Mutating a nanobody against the enamine deaminase RidA

Target, RidA from Actinomycetota: MSRESVDAPGCGHATPIPAASRIGPLLASSVVAPYDVGTREVPADAGEQVANVFRRAGLILAAADAGWADVLRITFFTTGPATRDAIDRVWTEHFPDPESRPARHTQLVTLPAGMEVQCEFLAVLPA

Starting nanobody (VHH): DVQLQASGGGSVQAGGSLRLSCVASQNISSFFSMGWYRQVPGSQRERVALIVDDEIFYAGSVEGRFTISRDNAKNSIYLQMNNLKPEDSAVYYCRAIDRNHYWGQGTQVTVSS

A model of the two together, with the target as the first chain:
């Protein structure tokens, strides 16, 4: 199986990294930043940033012929605890069945100016 | 249990137009994504057009010629195919994704020179 770079329109990076990389059924995203889709603008509101992170993750999944049910793990990177309620809200909308949720971990980190949240995810595609 | 019914295929001369329809057995606003894929025998399915929320994406080979649209009231998506070329000949499939992946039955499009 060869490695394929996934390109998601509106979700590109300024550096030479793809939106995600895939080998067979395994899909790993690069950093998912809280930009408004198709721009490099970060909204001031943390809740909007969380919504943007999920929206962009969804576009990357779709570009890889995947969906939210294929997500195995999401790691969130946040600048503080204030985003937790926003993440939980959007999380339960995407993963409403408590018996079928991805693994989740959140780390407190320093992010580029204006950003309060980023994520990365792993997914496993159906055969 | 989700069912997708694709229709509207047929034979047309190059430069012609066709409109594909895909009807879902449930409210299409509940899907994460819906789209059209095509497959030539012996090849992998190729994504043609995709709707994710309110975002629409096209394969480069069809951009400007094909238009995907949806009608929530009819639980349907459509693919308007204009200026058809022989290389557009394929079996076309609609797809929907929510917690599962769903494929419709294929509909054959044949474009002759």
């Amino acid at each position: 199986m060869s490695r394929e770079s996934v390109d998601a329109p509106g979700c590109g990076h300024a550096t030479p990294i793809p939106a995600a990389s895939r080998i067979g059924p395994l899909l790993a995203s690069s950093v998912v930043a809280p930009y408004d889709v198709g721009t490099r603008e970060v909204p001031a509101d943390a809740g909007e940033q969380v919504a943007n992170v999920f929206r962009r993750a969804g576009l990357i999944l779709a570009a890889a012929d995947a969906g939210w049910a294929d997500v195995l793990r999401i790691t969130f990177f946040t600048t503080g605890p204030a985003t937790r309620d926003a993440i939980d809200r959007v999380w339960t909308e995407h993963f409403p069945d408590p018996e079928s949720r991805p693994a989740r971990h959140t780390q407190l980190v320093t992010l580029p100016a204006g950003m309060e949240v980023q994520c990365e995810f792993l997914a496993v595609l159906p055969a | 249990d989700v069912q997708l019914q694709a229709s509207g295929g047929g034979s047309v001369q190059a430069g012609g137009s066709l409109r594909l329809s895909c009807v879902a057995s449930q409210n299409i606003s509940s899907f994460f994504s819906m789209g059209w894929y095509r497959q030539v025998p012996g090849s992998q399915r190729e994504r043609v057009a995709l709707i994710v929320d309110d975002e629409i994406f096209y394969a480069g080979s069809v951009e400007g010629r094909f238009t995907i649209s949806r009608d929530n009231a009819k639980n349907s998506i459509y693919l308007q195919m204009n200026n058809l070329k022989p290389e557009d000949s394929a079996v076309y499939y609609c797809r929907a994704i929510d917690r599962n992946h769903y494929w419709g039955q294929g509909t054959q499009v044949t474009v002759s020179s």

The site on RidA was mostly helical, taking in Phe54, Arg55, Gly58, Leu59, Ala62, Ala63, Trp68, Ala69, Asp70 and His94, while loops supplied Pro9, Val37, Asp65, Ala66, Gly67 and Pro126. Residues are numbered sequentially along each chain, without an antibody numbering scheme.

Nothing was measured: all structures and effects on binding were computed predictions. Each mutant was compared with the reference, the best design up to that point. The first reference was the starting nanobody, which could not be placed on the target with confidence.

1. Glycine in place of Asp98, in the binder's CDR3, was expected to enhance affinity greatly. The nanobody now took up a defined position, although Gly98 only grazed target Ala69. So slight a contact did not explain the gain. Removing a negative charge near target Asp65 and Asp70 may have helped, or glycine may have let the loop bend more suitably. This mutant became the reference.

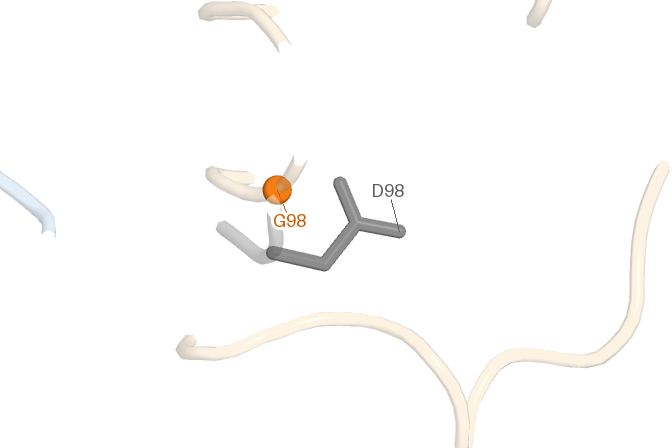
Glycine in place of binder Asp98, with the old side chain gray and the new residue orange; target residues, blue in close-ups, were too distant to draw. Each close-up shows one of several predicted models, with close polar atoms joined by dashes; the text counts only contacts that most of the models share.

2. Tyrosine in place of Phe32 in CDR1, with phenylalanine in place of Leu50 in CDR2, was expected to reduce affinity sharply. Binder Phe32 had rested against target Gly58, Ala62, Gly67 and Trp68, and binder Leu50 against the same Ala62. The mutant had no reliable placement. Glycine and alanine let a partner approach the backbone closely, so there may have been little room for an added hydroxyl or a larger side chain.

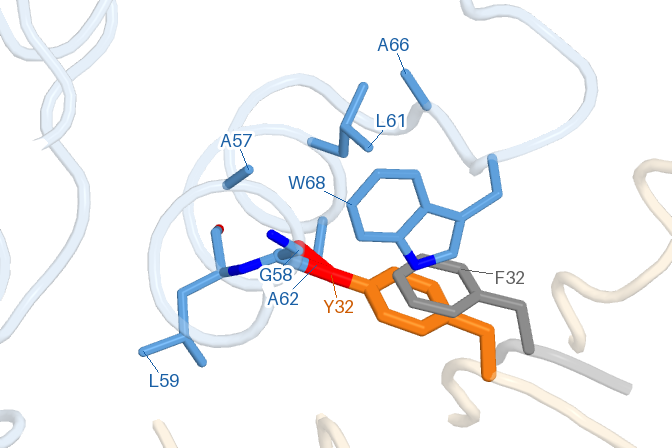
Tyrosine in place of binder Phe32, with target residues including Gly58, Ala62 and Trp68.

3. A large reduction in affinity was expected from tryptophan in place of Phe32 together with isoleucine in place of Leu50. Binder Trp32 still met target Gly58 and Trp68 but lost Ala62 and Gly67, and binder Ile50 scarcely reached target Ala62. A new contact between binder Ile97 and target Asp65 did not compensate. Both replacements were hydrophobic, which suggested that shape mattered here as well as nonpolar character.

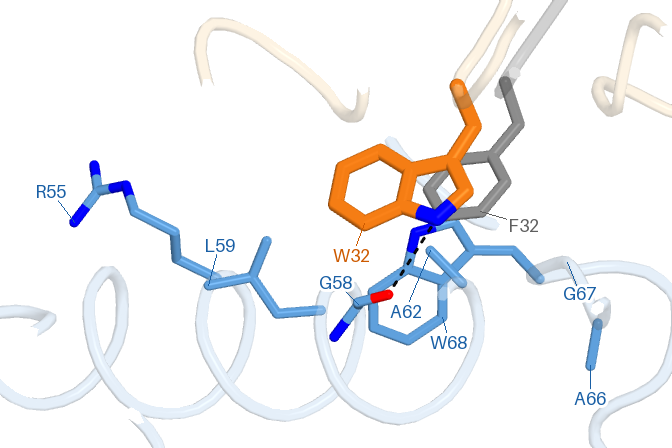
Tryptophan in place of binder Phe32, with target residues including Gly58, Ala62, Gly67 and Trp68.

4. With tyrosine in place of both Phe32 and the CDR3 residue Ile97, affinity was expected to fall steeply. Binder Ile97 had lain against target Ala66, next to the patch covered by binder Phe32, and the mutant could not be positioned with confidence. Enlarging two side chains on adjoining surfaces may have crowded the interface, but their effects could not be separated.

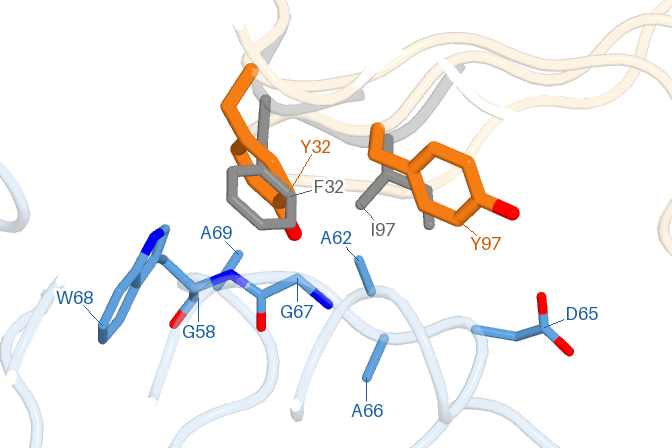
Tyrosines in place of binder Phe32 and Ile97, overlaid on the reference pose, with target residues including Gly58, Ala62, Ala66 and Trp68.

5. Glycine in place of Arg95, at the base of CDR3, was expected to reduce affinity. The arginine had formed a salt bridge with target Asp65, whereas glycine made no lasting contact. Loss of the charge pair was the simplest explanation, although glycine could also have loosened the loop.

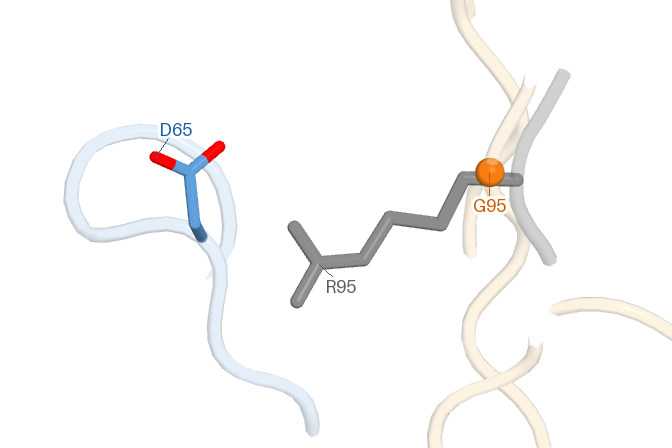
Glycine in place of binder Arg95, with target Asp65.

6. Tyrosine in place of Ile97 and histidine in place of Gly98 were together expected to reduce affinity severely. In the reference these binder positions had touched target Ala66 and, faintly, Ala69. No trustworthy arrangement emerged for the mutant. Two neighbouring rings may have been too bulky for this part of CDR3, and the reference still carried Gly98 as its only mutation.

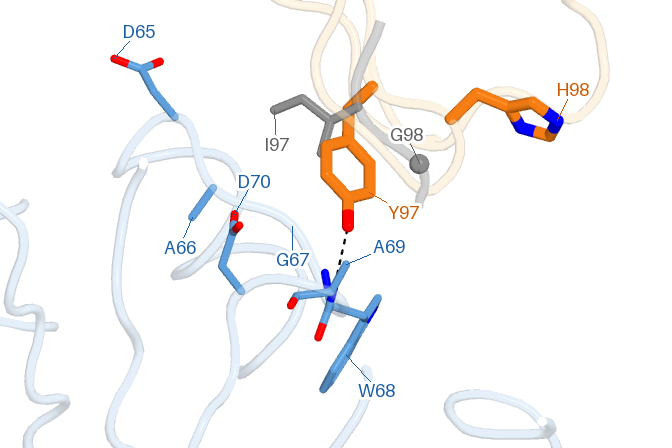
Tyrosine and histidine in place of binder Ile97 and Gly98, with target Asp65 through Asp70.

7. Tyrosine in place of Glu55 in CDR2, with lysine in place of Arg99 in CDR3, was expected to enhance affinity. Binder Glu55 had only brushed target Leu59, but Tyr55 lay against target Val37, Arg55 and Leu59, and binder Val52 also gained contact with that leucine. Binder Lys99 skimmed target Ala69 just as arginine had. An aromatic ring covering nonpolar surface seemed the likelier source of the gain, though it was not tested alone. Both mutations entered the reference.

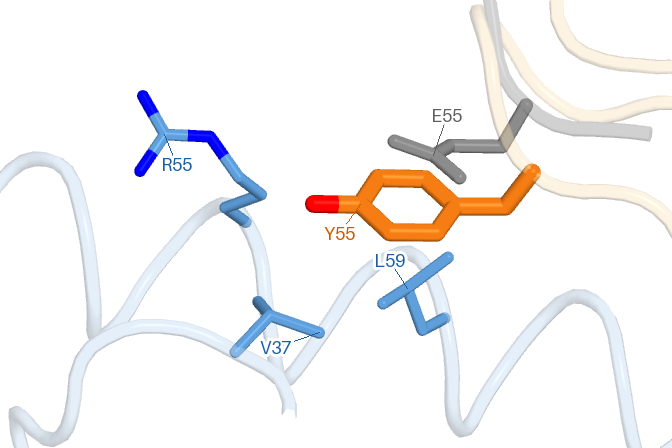
Tyrosine in place of binder Glu55, with target Val37, Arg55 and Leu59.

8. The mutant with glutamine in place of Leu50 and aspartate in place of Arg95 was expected to have much reduced affinity. Binder Leu50 had covered target Ala62, while binder Arg95 by now touched target Asp65 only lightly. The mutant's placement was uncertain. A polar amide facing a methyl group and an acid facing another acid were both plausible penalties.

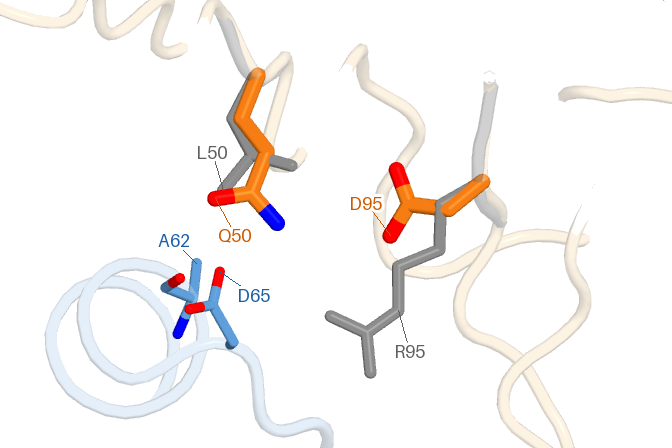
Glutamine and aspartate in place of binder Leu50 and Arg95, overlaid on the reference pose, with target Ala62 and Asp65.

9. Threonine in place of Ser30 in CDR1, with valine in place of Tyr55, was expected to leave affinity essentially unchanged. Neither residue at binder position 30 engaged the target steadily. Binder Val55 kept target Leu59 but gave up Val37 and Arg55, and binder Val52 lost its contact with the leucine. The contacts did not explain why these losses cost so little. The reference was retained.

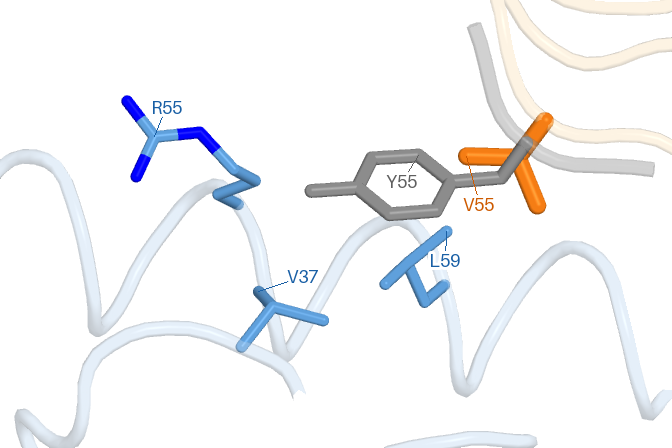
Valine in place of binder Tyr55, with target Val37, Arg55 and Leu59.

10. Arginine in place of Tyr55 plus proline in place of Arg95 was expected to reduce affinity greatly. The tyrosine had covered target Val37, Arg55 and Leu59, and binder Arg95 had just reached target Asp65, but the mutant had no dependable position. The new arginine may have been repelled by target Arg55, and proline may have distorted the strand leading into CDR3.

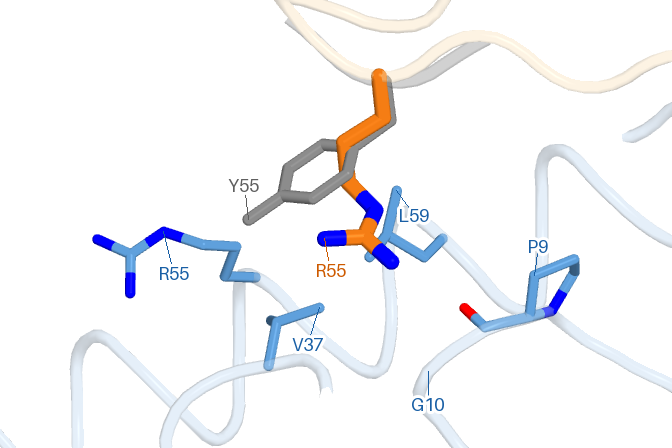
Arginine in place of binder Tyr55, overlaid on the reference pose, with target residues including Pro9, Val37, Arg55 and Leu59.

11. A steep reduction in affinity was expected with leucine in place of Ile97 and arginine in place of Gly98. Where isoleucine had sat against target Ala66, leucine only grazed Ala66 and Gly67. Binder Arg98 lost glycine's faint touch on target Ala69, and binder His101 lost its hydrogen bond and packing with target Asp70. The disturbance thus appeared to spread along CDR3 beyond the mutated positions.

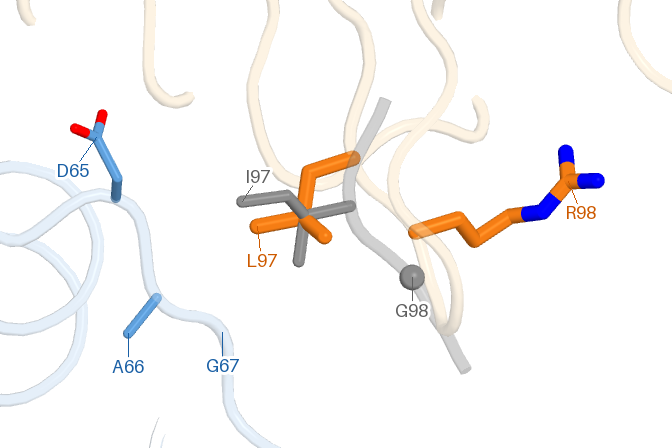
Leucine and arginine in place of binder Ile97 and Gly98, with target Asp65, Ala66 and Gly67.

12. Alanine in place of both Ser33 in CDR1 and Val52 in CDR2 was expected to enhance affinity. Binder position 33 had no steady contact before or after. Binder Val52 had met target Leu59 and Ala62, whereas Ala52 merely brushed the latter. The gains lay elsewhere: binder Asp54 formed a salt bridge with target Arg55, and binder Phe57 reached target Ala63. Smaller side chains may have let CDR2 settle more favorably. Both alanines were carried forward.

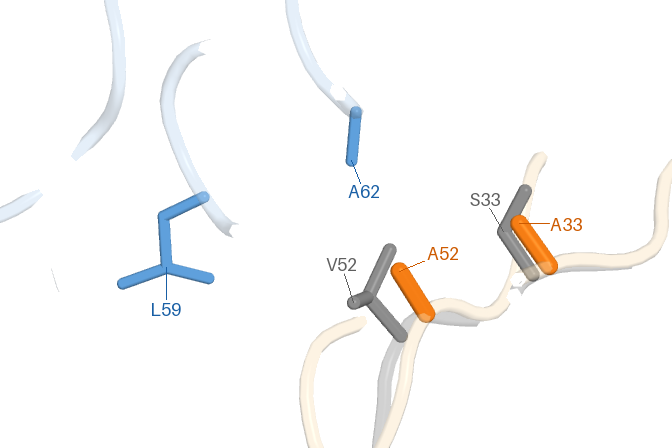
Alanines in place of binder Val52 and Ser33, with target Leu59 and Ala62.

13. On its own, leucine in place of Tyr55 was expected to reduce affinity. In this reference the tyrosine had covered target Val37, Arg55 and Leu59 and also hydrogen-bonded to that arginine. Leucine retained only target Leu59. Valine had been tolerated in mutant 9, so the ring's value may have depended on its surroundings, perhaps on the hydrogen bond that the earlier reference lacked.

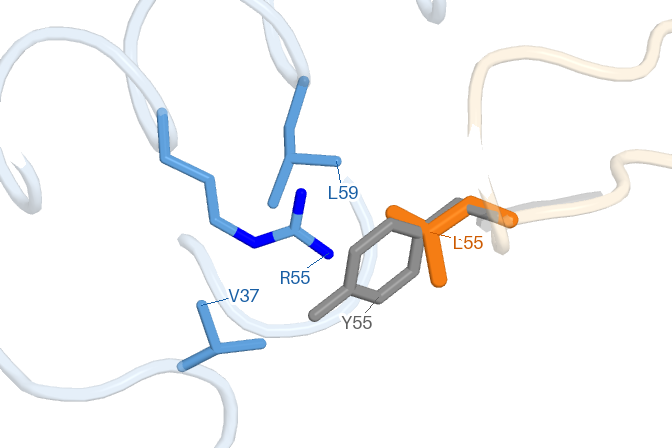
Leucine in place of binder Tyr55, with target Val37, Arg55 and Leu59.

14. Asparagine in place of Leu50, combined with methionine in place of Arg95, was expected to reduce affinity sharply. Binder Asn50 exchanged packing against target Ala62 for a hydrogen bond to its backbone. Methionine lost the arginine's light contacts with target Asp65 and Pro126, and the salt bridge from binder Asp54 to target Arg55 disappeared. A polar group must shed water to enter an interface, and the new hydrogen bond may not have repaid that cost.

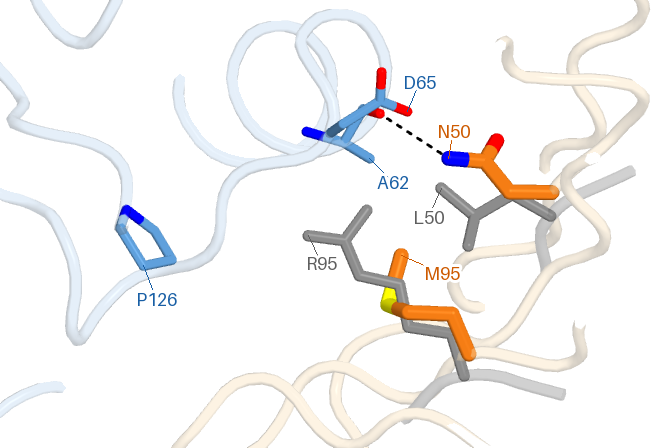
Asparagine and methionine in place of binder Leu50 and Arg95, with target Ala62, Asp65 and Pro126.

15. For histidine in place of Leu50, the expectation was greatly reduced affinity. Histidine hardly touched target Ala62. In addition, the binder's framework Arg47 lost its packing against target Ala63, and binder Phe57 came away from target Ala62 and Ala63. This mutant isolated position 50 and suggested that leucine both fitted the helix and helped its neighbours reach it.

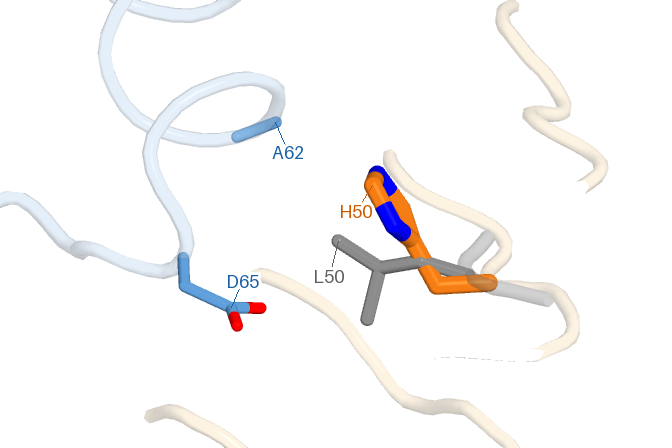
Histidine in place of binder Leu50, with target Ala62 and Asp65.

16. Histidine in place of Phe32 was expected to reduce affinity. It stayed against target Gly58, Gly67 and Trp68, adding hydrogen bonds to the Gly58 backbone and to Trp68. However, it lost phenylalanine's contacts with target Leu61 and Ala62, and binder Ile97 no longer packed against target Ala66. The patch seemed to reward nonpolar coverage more than extra hydrogen bonds.

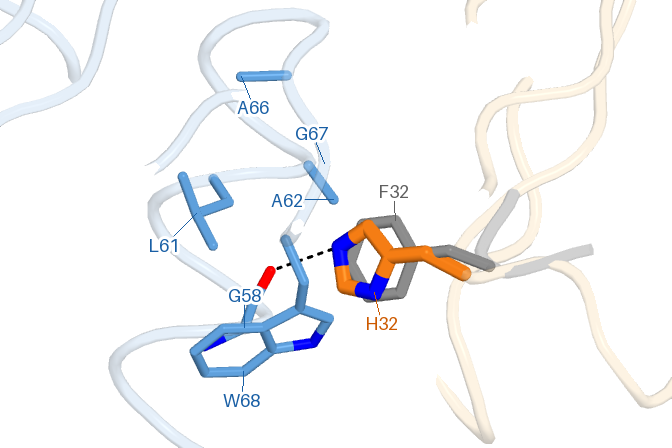
Histidine in place of binder Phe32, with target residues including Gly58, Leu61, Ala62 and Trp68.

17. Affinity was expected to drop heavily with glutamate in place of Ile97. The isoleucine had rested on target Asp65 and Ala66, and the mutant could not be placed reliably. Glutamate probably sacrificed a nonpolar fit while bringing a negative charge close to the target's aspartate.

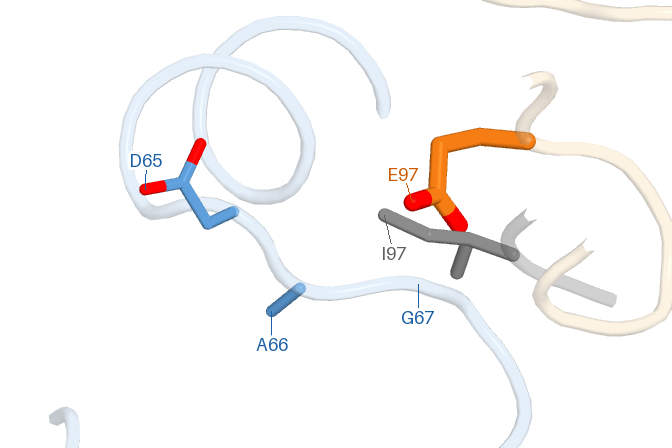
Glutamate in place of binder Ile97, with target Asp65, Ala66 and Gly67.

18. Tryptophan in place of Asp53 and alanine in place of Tyr58, both in the binder's CDR2, were expected to enhance affinity. Binder Asp53 had made no steady contact, but Trp53 spread across target Arg55, Gly58, Leu59 and Trp68. Binder position 58 had no lasting contact in either form. Binder Phe57 gained target Leu59, while binder Arg47 lost its packing against target Ala63 and binder Asp54 lost its salt bridge. The broad indole ring plausibly outweighed those losses, though an indirect contribution from the alanine could not be excluded. Both mutations were kept.

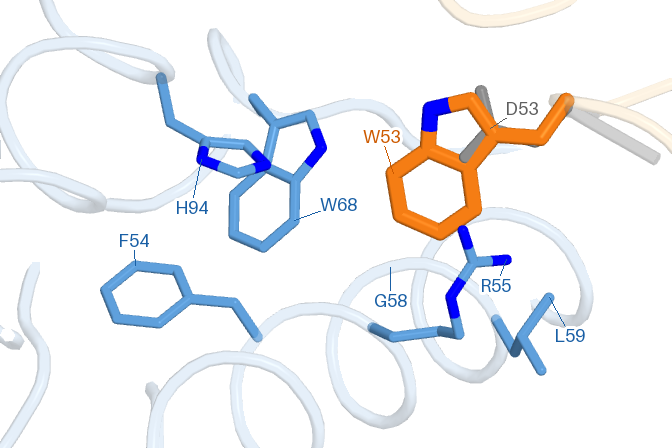
Tryptophan in place of binder Asp53, with target Phe54, Arg55, Gly58, Leu59, Trp68 and His94.

The best design overall was mutant 18: DVQLQASGGGSVQAGGSLRLSCVASQNISSFFAMGWYRQVPGSQRERVALIAWDYIFAAGSVEGRFTISRDNAKNSIYLQMNNLKPEDSAVYYCRAIGKNHYWGQGTQVTVSS

It differed from the start by carrying Ala33, Ala52, Trp53, Tyr55, Ala58, Gly98 and Lys99. Its interface was modelled with confidence, and together these mutations were expected to enhance affinity greatly.

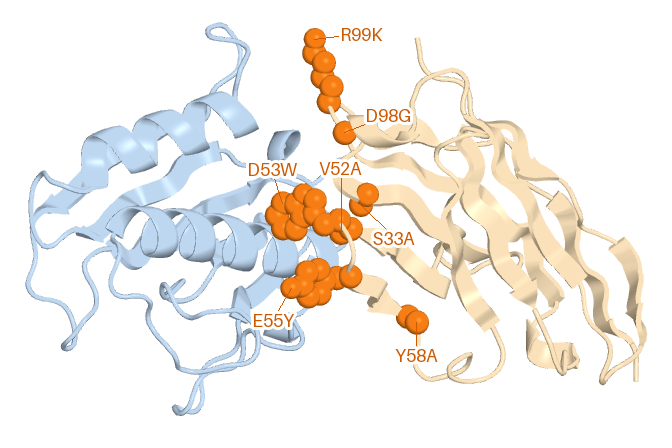
The whole final complex, with the target pale blue, the binder pale orange and the side chains that differ from the start as orange spheres.

The predictions favored a binder that covered the target helix from Arg55 to Ala63 with well-fitted hydrophobic side chains. Binder position 32 did best with phenylalanine, against target Gly58, Ala62, Gly67 and Trp68, and position 50 with leucine, against target Ala62. Aromatic CDR2 residues extended this surface: Trp53 lay over the helix and target Trp68, Tyr55 over target Val37 and Leu59, and Phe57, which was never varied, over the helix and target Pro9.

Around the target's acidic residues, the predictions favored complementary partners. The binder's framework Tyr37 and Arg47 met target Asp65 through a hydrogen bond and a salt bridge respectively, and binder His101 hydrogen-bonded to target Asp70, although none of these was tested by mutation. Arginine was preferred to glycine at binder position 95, even though it was not among the final interface's main contacts. In CDR3, Ile97 suited target Ala66, and glycine was the best residue tried at position 98. Alanines at binder positions 33 and 52 helped as a pair, apparently indirectly.

The predictions disfavored acids at binder positions 97 and 98, and polar replacements at 32 and 50 even when they offered hydrogen bonds. Larger rings at 32, 50 and 97, and even swaps between leucine and isoleucine, also fared poorly, but only ever appeared in double mutants. Added bulk was best received at binder positions 53 and 55, where the original acidic side chains had made little or no contact.